Antibody variants against a DUF2087 domain-containing protein

The target is a DUF2087 domain-containing protein from Archaea: MSRLKGLWTILGDIDDPGEREELALVATAIQVHFPDGAVRERSVVEFMAIRFRWPASRTRRRLDALVSLGVLRCTRDLADNWTKVFQVVDRPHVPAAAAVELGA

The starting antibody Fv, numbered sequentially along each chain (H: heavy, L: light, with target residues unprefixed): VH: QVQLVQSGAEVKKPGSSVKVSCKASGGTFSSSSFSWVRQAPGQGLEYLGWIDAYRGTAKYNEKFKGRVTITADKSTSTAYMELSSLRSEDTAVYYCARRGGRYGGGGLMAYWGQGTMVTVSS VL: DVVMTQSPLSLPVTLGQPASISCRSSQSLELFQLLPMLYWFQQRPGQSPRRLIYKTSNRASGVPDRFSGSGSGTDFTLKISRVEAEDVGVYYCMQDFFYNRTFGQGTKLEIK

All structures and binding outcomes here are computed predictions, and none has been checked by experiment.

1. The candidate combines R to Y at position H:55 with R to H at position H:99. In the parent, these arginines form salt bridges with E19 and D15, respectively. Predicted affinity decreases, and the starting design is retained. The variant cannot be placed reliably on the target, so its contacts are unknown. Loss of positive charge opposite acidic residues is a plausible cause, though the two substitutions cannot be separated.

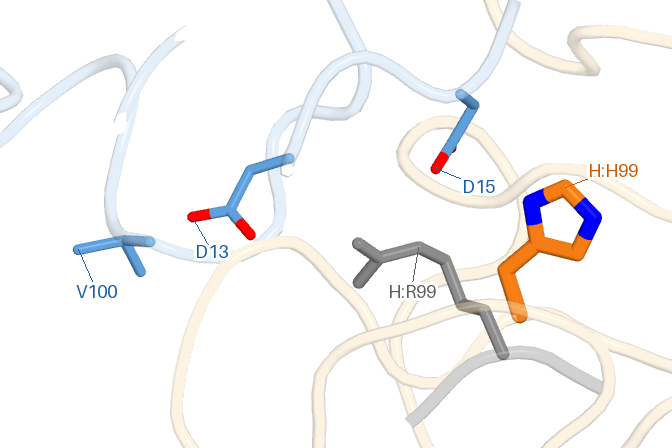
R to H at position H:99, with the old side chain in gray, the new one in orange and target residues D13, D15 and V100 in blue. Here and below, any dashes link polar atoms that lie close in one sampled model; only those that persist from model to model count as bonds in the text.

2. L to F at position L:31 replaces a leucine that only grazes W8, E21 and L25. The substitution is predicted to improve binding and is carried forward. The phenylalanine rests against E21, A24 and L25, and the antibody shifts: L:F32 gains L25 and T28, H:R99 pairs with D13, and L:L35 leaves W8. The larger ring probably fills space along the target helix, although the repositioning may also contribute.

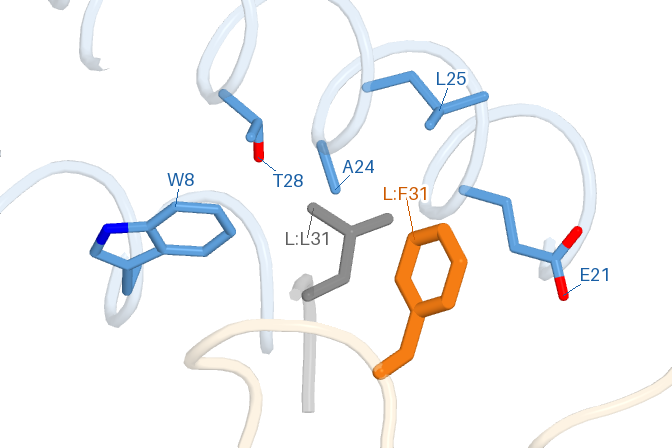
L to F at position L:31, with target residues W8, E21, A24, L25 and T28.

3. F to L at position L:32 accompanies L to P at position L:35. The phenylalanine lies against W8, L25 and T28, while the leucine has no lasting partner. Predicted affinity increases greatly, and this candidate becomes the parent. L:L32 keeps those neighbors and adds A24, L:P35 brushes W8 and G12, and L:L34 gains A24, though L:Q33 loses a hydrogen bond to W8. Leucine may fit the helical surface better and proline may stiffen the loop, but neither can be credited alone.

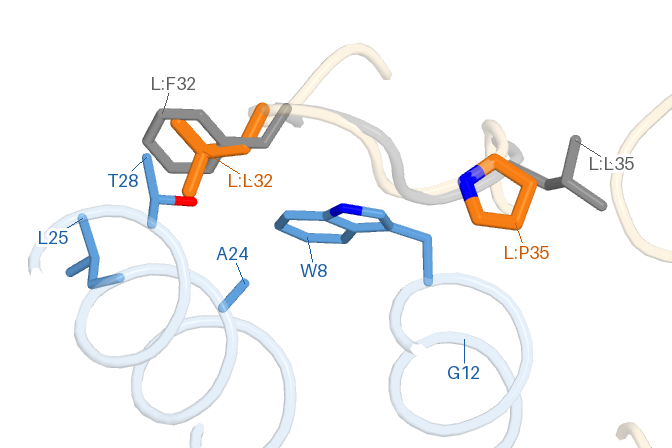
F to L at position L:32 and L to P at position L:35, with target residues W8, G12, A24, L25 and T28.

4. S to I at position H:33 removes a hydroxyl from a residue that hydrogen-bonds to D15. Predicted affinity is essentially unchanged, and the parent stays. Isoleucine leans on D15 and H:W50 gains P17, while the H:G107 backbone loses its hydrogen bond to D13. Added packing may offset the lost polar contacts.

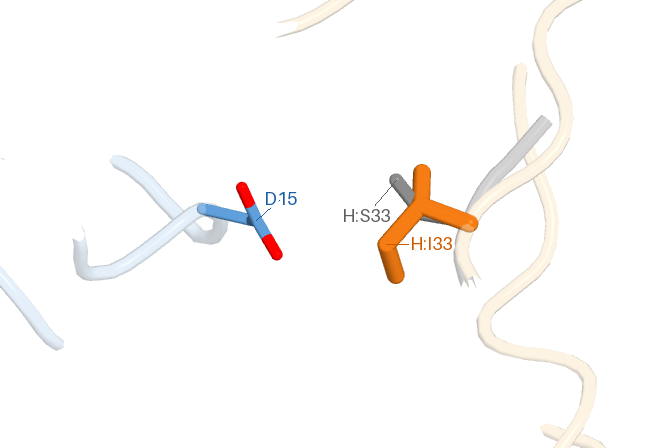
S to I at position H:33, beside target residue D15.

5. Y to S at position L:99 replaces a tyrosine that covers D16, P17 and G18 and hydrogen-bonds to D16. The candidate comes out level in the prediction and is not kept. Serine retains only a faint contact with P17, which suggests that the ring contributes less than its footprint implies.

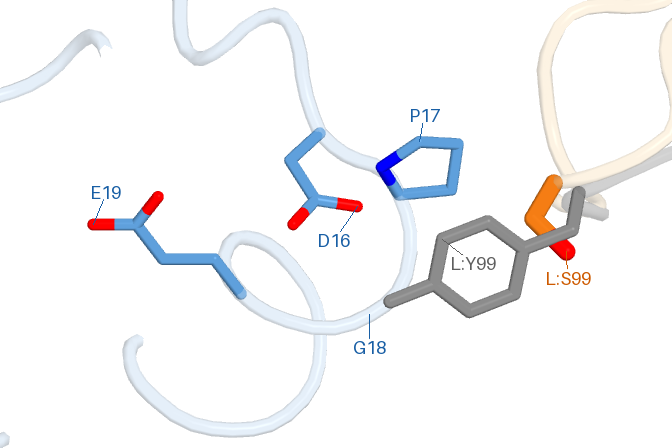
Y to S at position L:99, with target residues D16 through E19.

6. F to R at position L:97 changes a residue at the margin of P17, R20 and E21. The substitution is predicted to stabilize the complex and joins the parent. Arginine lies along E21 and forms a salt bridge with it, while L:F31 loses contact with L25. A long, positive side chain appears to suit this glutamate better than a loosely placed ring.

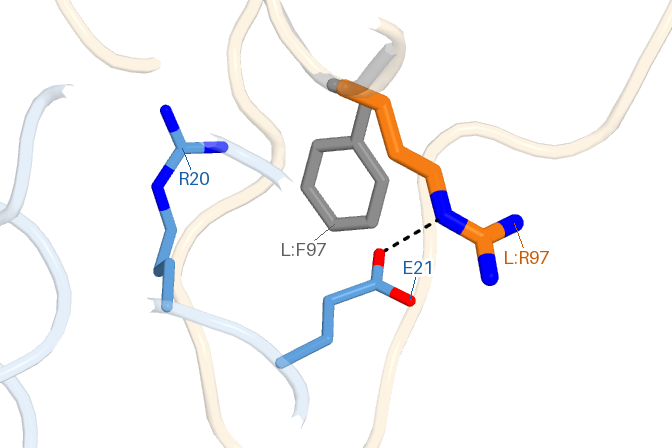
F to R at position L:97, with target residues R20 and E21.

7. R to S at position H:55 is paired with G to A at position H:101. The arginine bridges to E19, and the glycine just reaches G103. Predicted binding holds steady, so the parent is retained. Neither new residue keeps a consistent contact, and H:W50 loses D16. The E19 bridge seems dispensable here, which points tentatively to H:99 as the source of the loss in candidate 1, although tyrosine at H:55 could carry its own cost.

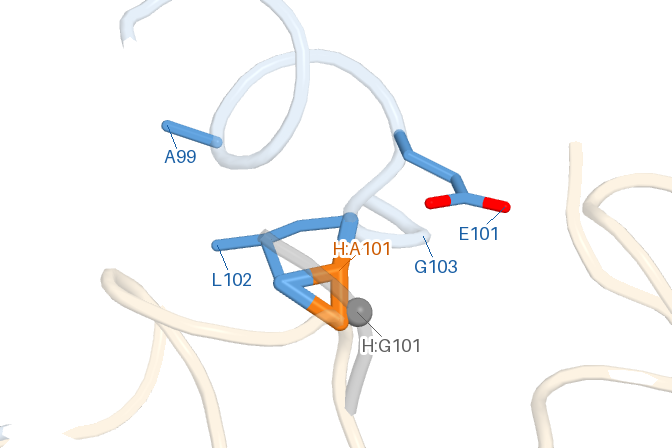
G to A at position H:101, with the old binder overlaid on the new pose near target residues A99, E101, L102 and G103.

8. R to L at position L:97 replaces the arginine paired with E21. This candidate comes out behind in the prediction and is set aside. Leucine only skims P17 and R20. L:F31 regains L25, but H:R99 loses its hydrogen bond to the D13 backbone and L:P35 loses G12. Since both leucine and phenylalanine trail arginine, charge pairing is the likely advantage.

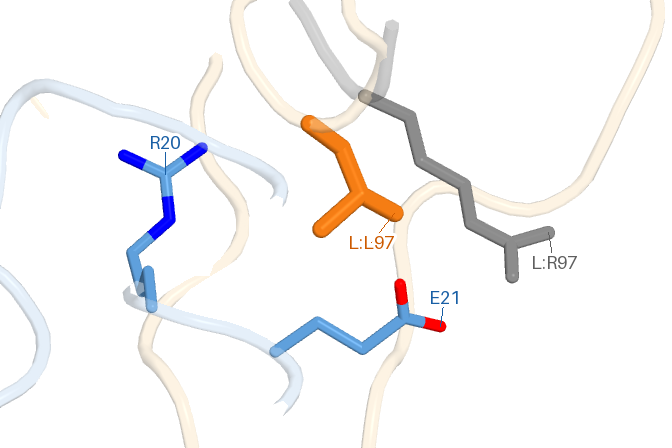
R to L at position L:97, with target residues R20 and E21.

9. R to K at position L:97 comes with Y to S at position L:99, altering the partner of E21 and the ring over D16, P17 and G18. The prediction shows no clear difference, and the parent stands. Lysine preserves the E21 salt bridge, while serine scarcely reaches P17. The H:R99 and L:P35 contacts lost in candidate 8 disappear here too, strengthening the inference that the charge at L:97 is what matters.

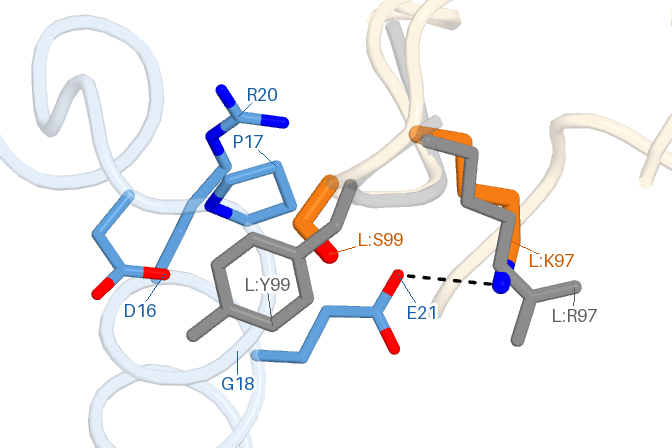
R to K at position L:97 and Y to S at position L:99, with target residues D16, P17, G18, R20 and E21.

10. This candidate carries R to Q at position H:98 and L to K at position L:32. The arginine has no stable target partner, whereas the leucine meets W8, A24, L25 and T28. Predicted affinity stays about the same, and neither substitution is kept. H:Q98 remains unengaged, and L:K32 retains W8 and T28. H:Y103 gains I10 and D13 as H:G107 loses its bond to D13. The hydrocarbon stem of lysine may partly stand in for leucine.

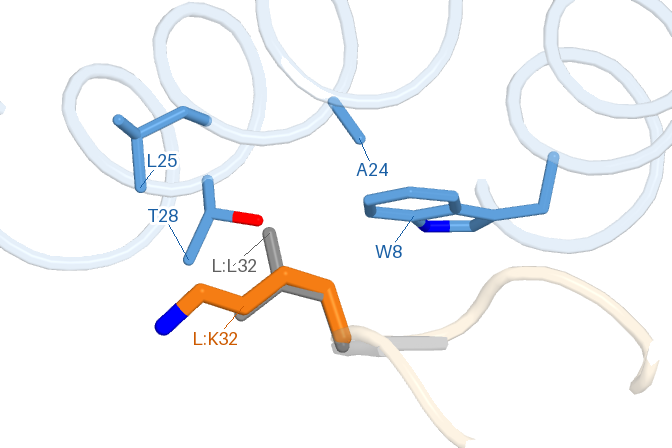
L to K at position L:32, with target residues W8, A24, L25 and T28.

11. Y to K at position L:99 exchanges the ring over D16, P17 and G18 for a flexible, positive side chain. The effect on predicted binding is neutral, and tyrosine stays. Lysine makes only glancing contact with P17 and forms no bridge to D16, while H:G107 loses its bond to D13 and L:P35 loses G12. Simply placing a positive charge near an acidic loop seems insufficient.

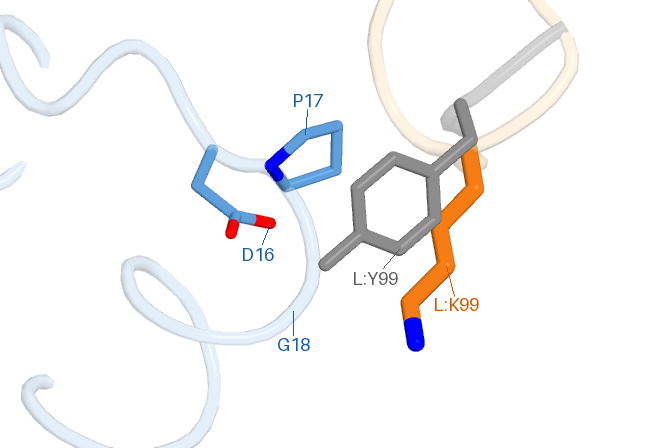
Y to K at position L:99, with target residues D16, P17 and G18.

12. M to E at position L:37 replaces a methionine seated against G12 and R20. The substitution is predicted to impair binding and is dropped. Glutamate forms a salt bridge with R20 and L:L34 gains E21, but the G12 contact goes, and D13 loses both its bridge to L:K55 and its bond to H:G107. The new pair may not repay the cost of stripping water from a carboxylate and disturbing the network around D13.

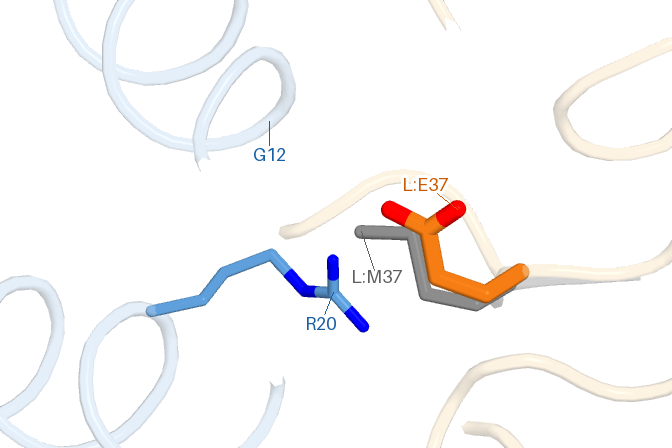
M to E at position L:37, with target residues G12 and R20.

13. S to T at position H:31 adds a methyl group to a residue in slight contact with E101. The candidate ties with the parent in the prediction and is not adopted. Threonine is just as loosely engaged, as expected at the rim of an interface.

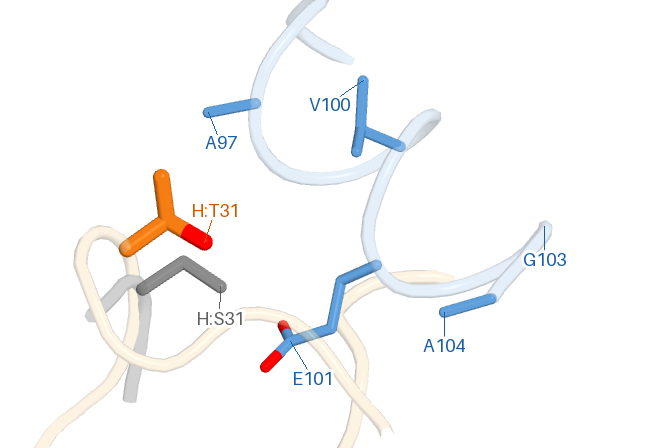
S to T at position H:31, with target residues V100, E101, G103 and A104.

14. R to N at position H:102 is combined with D to V at position L:96. The arginine makes no persistent contact, while the aspartate holds R20 through a salt bridge and a backbone hydrogen bond. Predicted affinity hardly moves, leaving the parent in place. H:N102 is also unengaged, and valine keeps only the backbone bond. L:Y99 gains a hydrogen bond to the G18 backbone, L:K55 loses one to G12, and L:R101 leaves P17. The surviving backbone bond, which needs no particular side chain, may explain the tolerance.

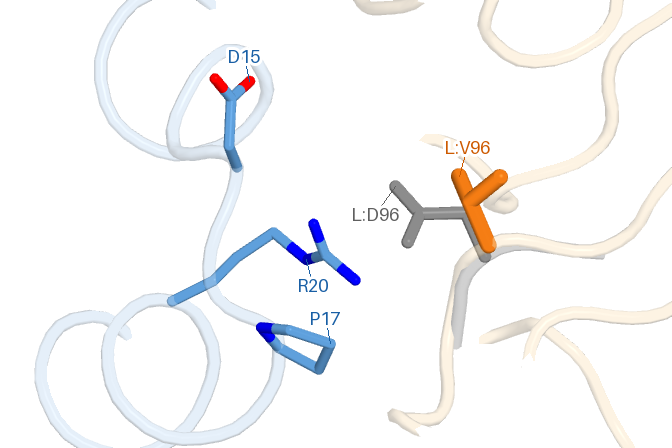
D to V at position L:96, with target residues D15, P17 and R20.

15. S to R at position H:33 replaces the serine hydrogen-bonded to D15. The complex is predicted to be about as stable as before, so serine remains. Arginine lies against D15 and bridges to it, and H:R102 gains A99. Because D15 already pairs with H:R99, another positive partner may add little.

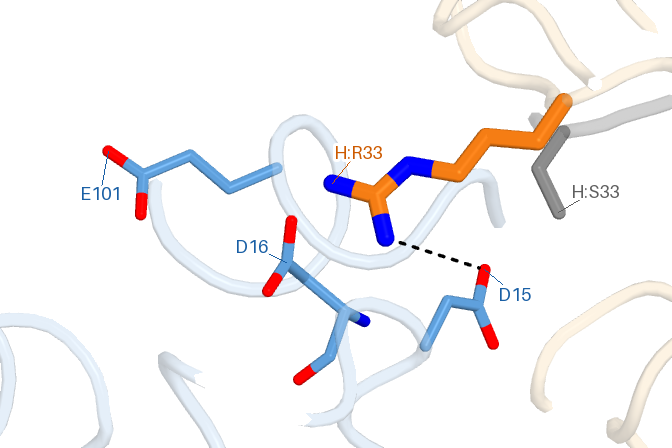
S to R at position H:33, with target residues D15, D16 and E101.

16. L to K at position H:108 alters a leucine resting on D15. Predicted binding is comparable, and the parent is kept. Lysine maintains the contact and hydrogen-bonds to the D15 backbone, but sits near the like charge of R20. L:D96 loses its R20 bridge, and L:R101 loses its hold on the D15 backbone and P17. The gains and losses appear to cancel.

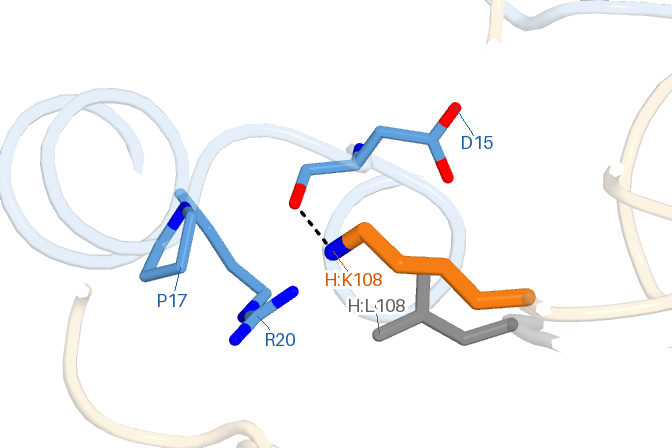
L to K at position H:108, with target residues D15, P17 and R20.

17. L to Q at position L:32 puts an amide where leucine contacts W8, A24, L25 and T28. The candidate comes out even in the prediction and is not carried forward. Glutamine keeps W8, A24 and T28 and hydrogen-bonds to T28, while L:F31 takes over L25. As with lysine, a polar tip seems acceptable when the rest of the side chain can still pack.

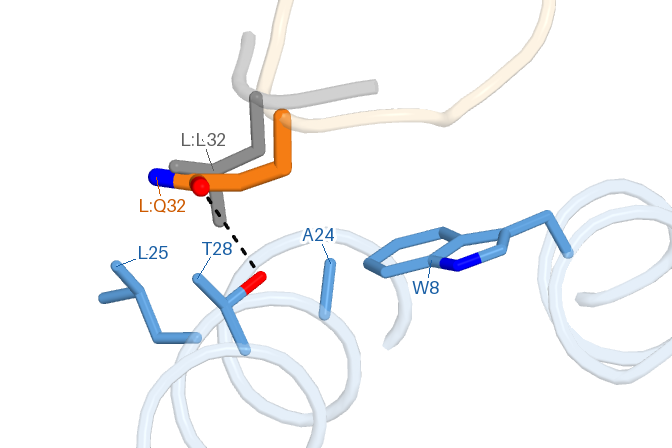
L to Q at position L:32, with target residues W8, A24, L25 and T28.

18. Q to I at position L:33 accompanies L to T at position L:34. The glutamine rests on W8, and the leucine sits among W8, L11, R20 and A24. The pair is predicted to destabilize the complex and is not kept. In a shifted pose, isoleucine meets L7 and L11, while threonine retains L11 and R20 and bonds to W8 through its backbone. L:F31 gains L25 and L:P35 gains W8, but L:L32 loses W8 and A24, and L:K55 loses its bond to G12. Shortening L:34 may loosen the hydrophobic cluster, though either substitution could be responsible.

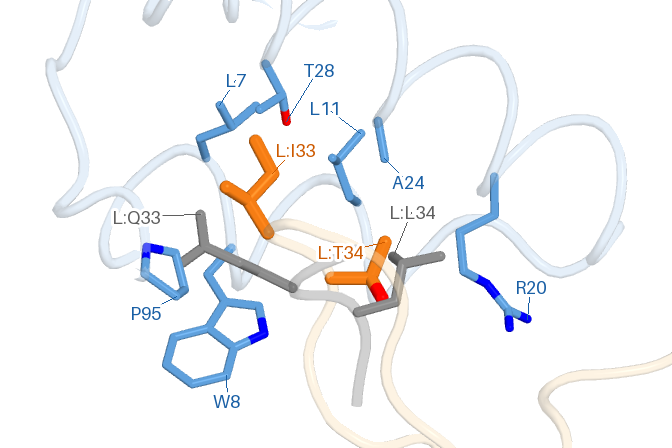
Q to I at position L:33 and L to T at position L:34, with target residues L7, W8, L11, R20 and A24.

The best design is candidate 6, which carries L:F31, L:L32, L:P35 and L:R97 and comes out far ahead of the start in the prediction, with a confidently modelled interface: VH: QVQLVQSGAEVKKPGSSVKVSCKASGGTFSSSSFSWVRQAPGQGLEYLGWIDAYRGTAKYNEKFKGRVTITADKSTSTAYMELSSLRSEDTAVYYCARRGGRYGGGGLMAYWGQGTMVTVSS VL: DVVMTQSPLSLPVTLGQPASISCRSSQSLEFLQLPPMLYWFQQRPGQSPRRLIYKTSNRASGVPDRFSGSGSGTDFTLKISRVEAEDVGVYYCMQDRFYNRTFGQGTKLEIK

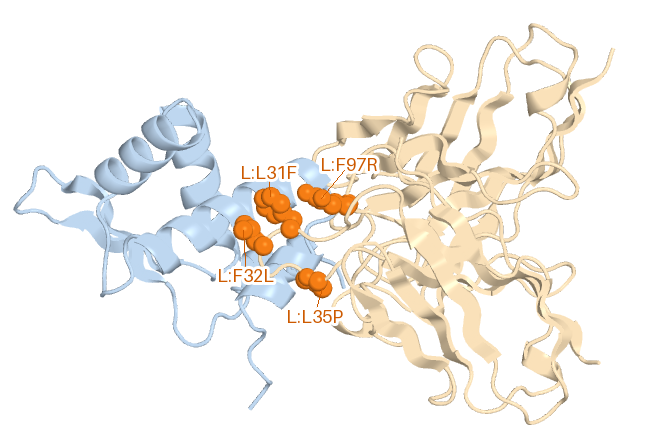
The final complex, with the target in pale blue, the binder in pale orange and the side chains that differ from the start as orange spheres.

The predictions favor a binder that joins hydrophobic packing on the target's helices to positive charge at selected acidic residues. The surface formed by W8, L11, A24, L25 and T28 suits an aromatic ring at L:31, leucine at L:32 together with proline at L:35, and the retained L:Q33 and L:L34. E21 favors arginine or lysine at L:97. D13 and D15 are held by a network that includes H:R99 and L:K55, which looks worth preserving although neither residue is tested alone.

Positions H:31, H:33, H:108 and L:99 tolerate the substitutions tried without predicted benefit, and L:32 accepts long polar side chains. The predictions disfavor nonpolar residues at L:97, glutamate in place of L:M37, isoleucine and threonine together at L:33 and L:34, and the joint replacement of H:R55 and H:R99. A new salt bridge is most promising where its target partner is not already engaged and the neighboring polar contacts survive.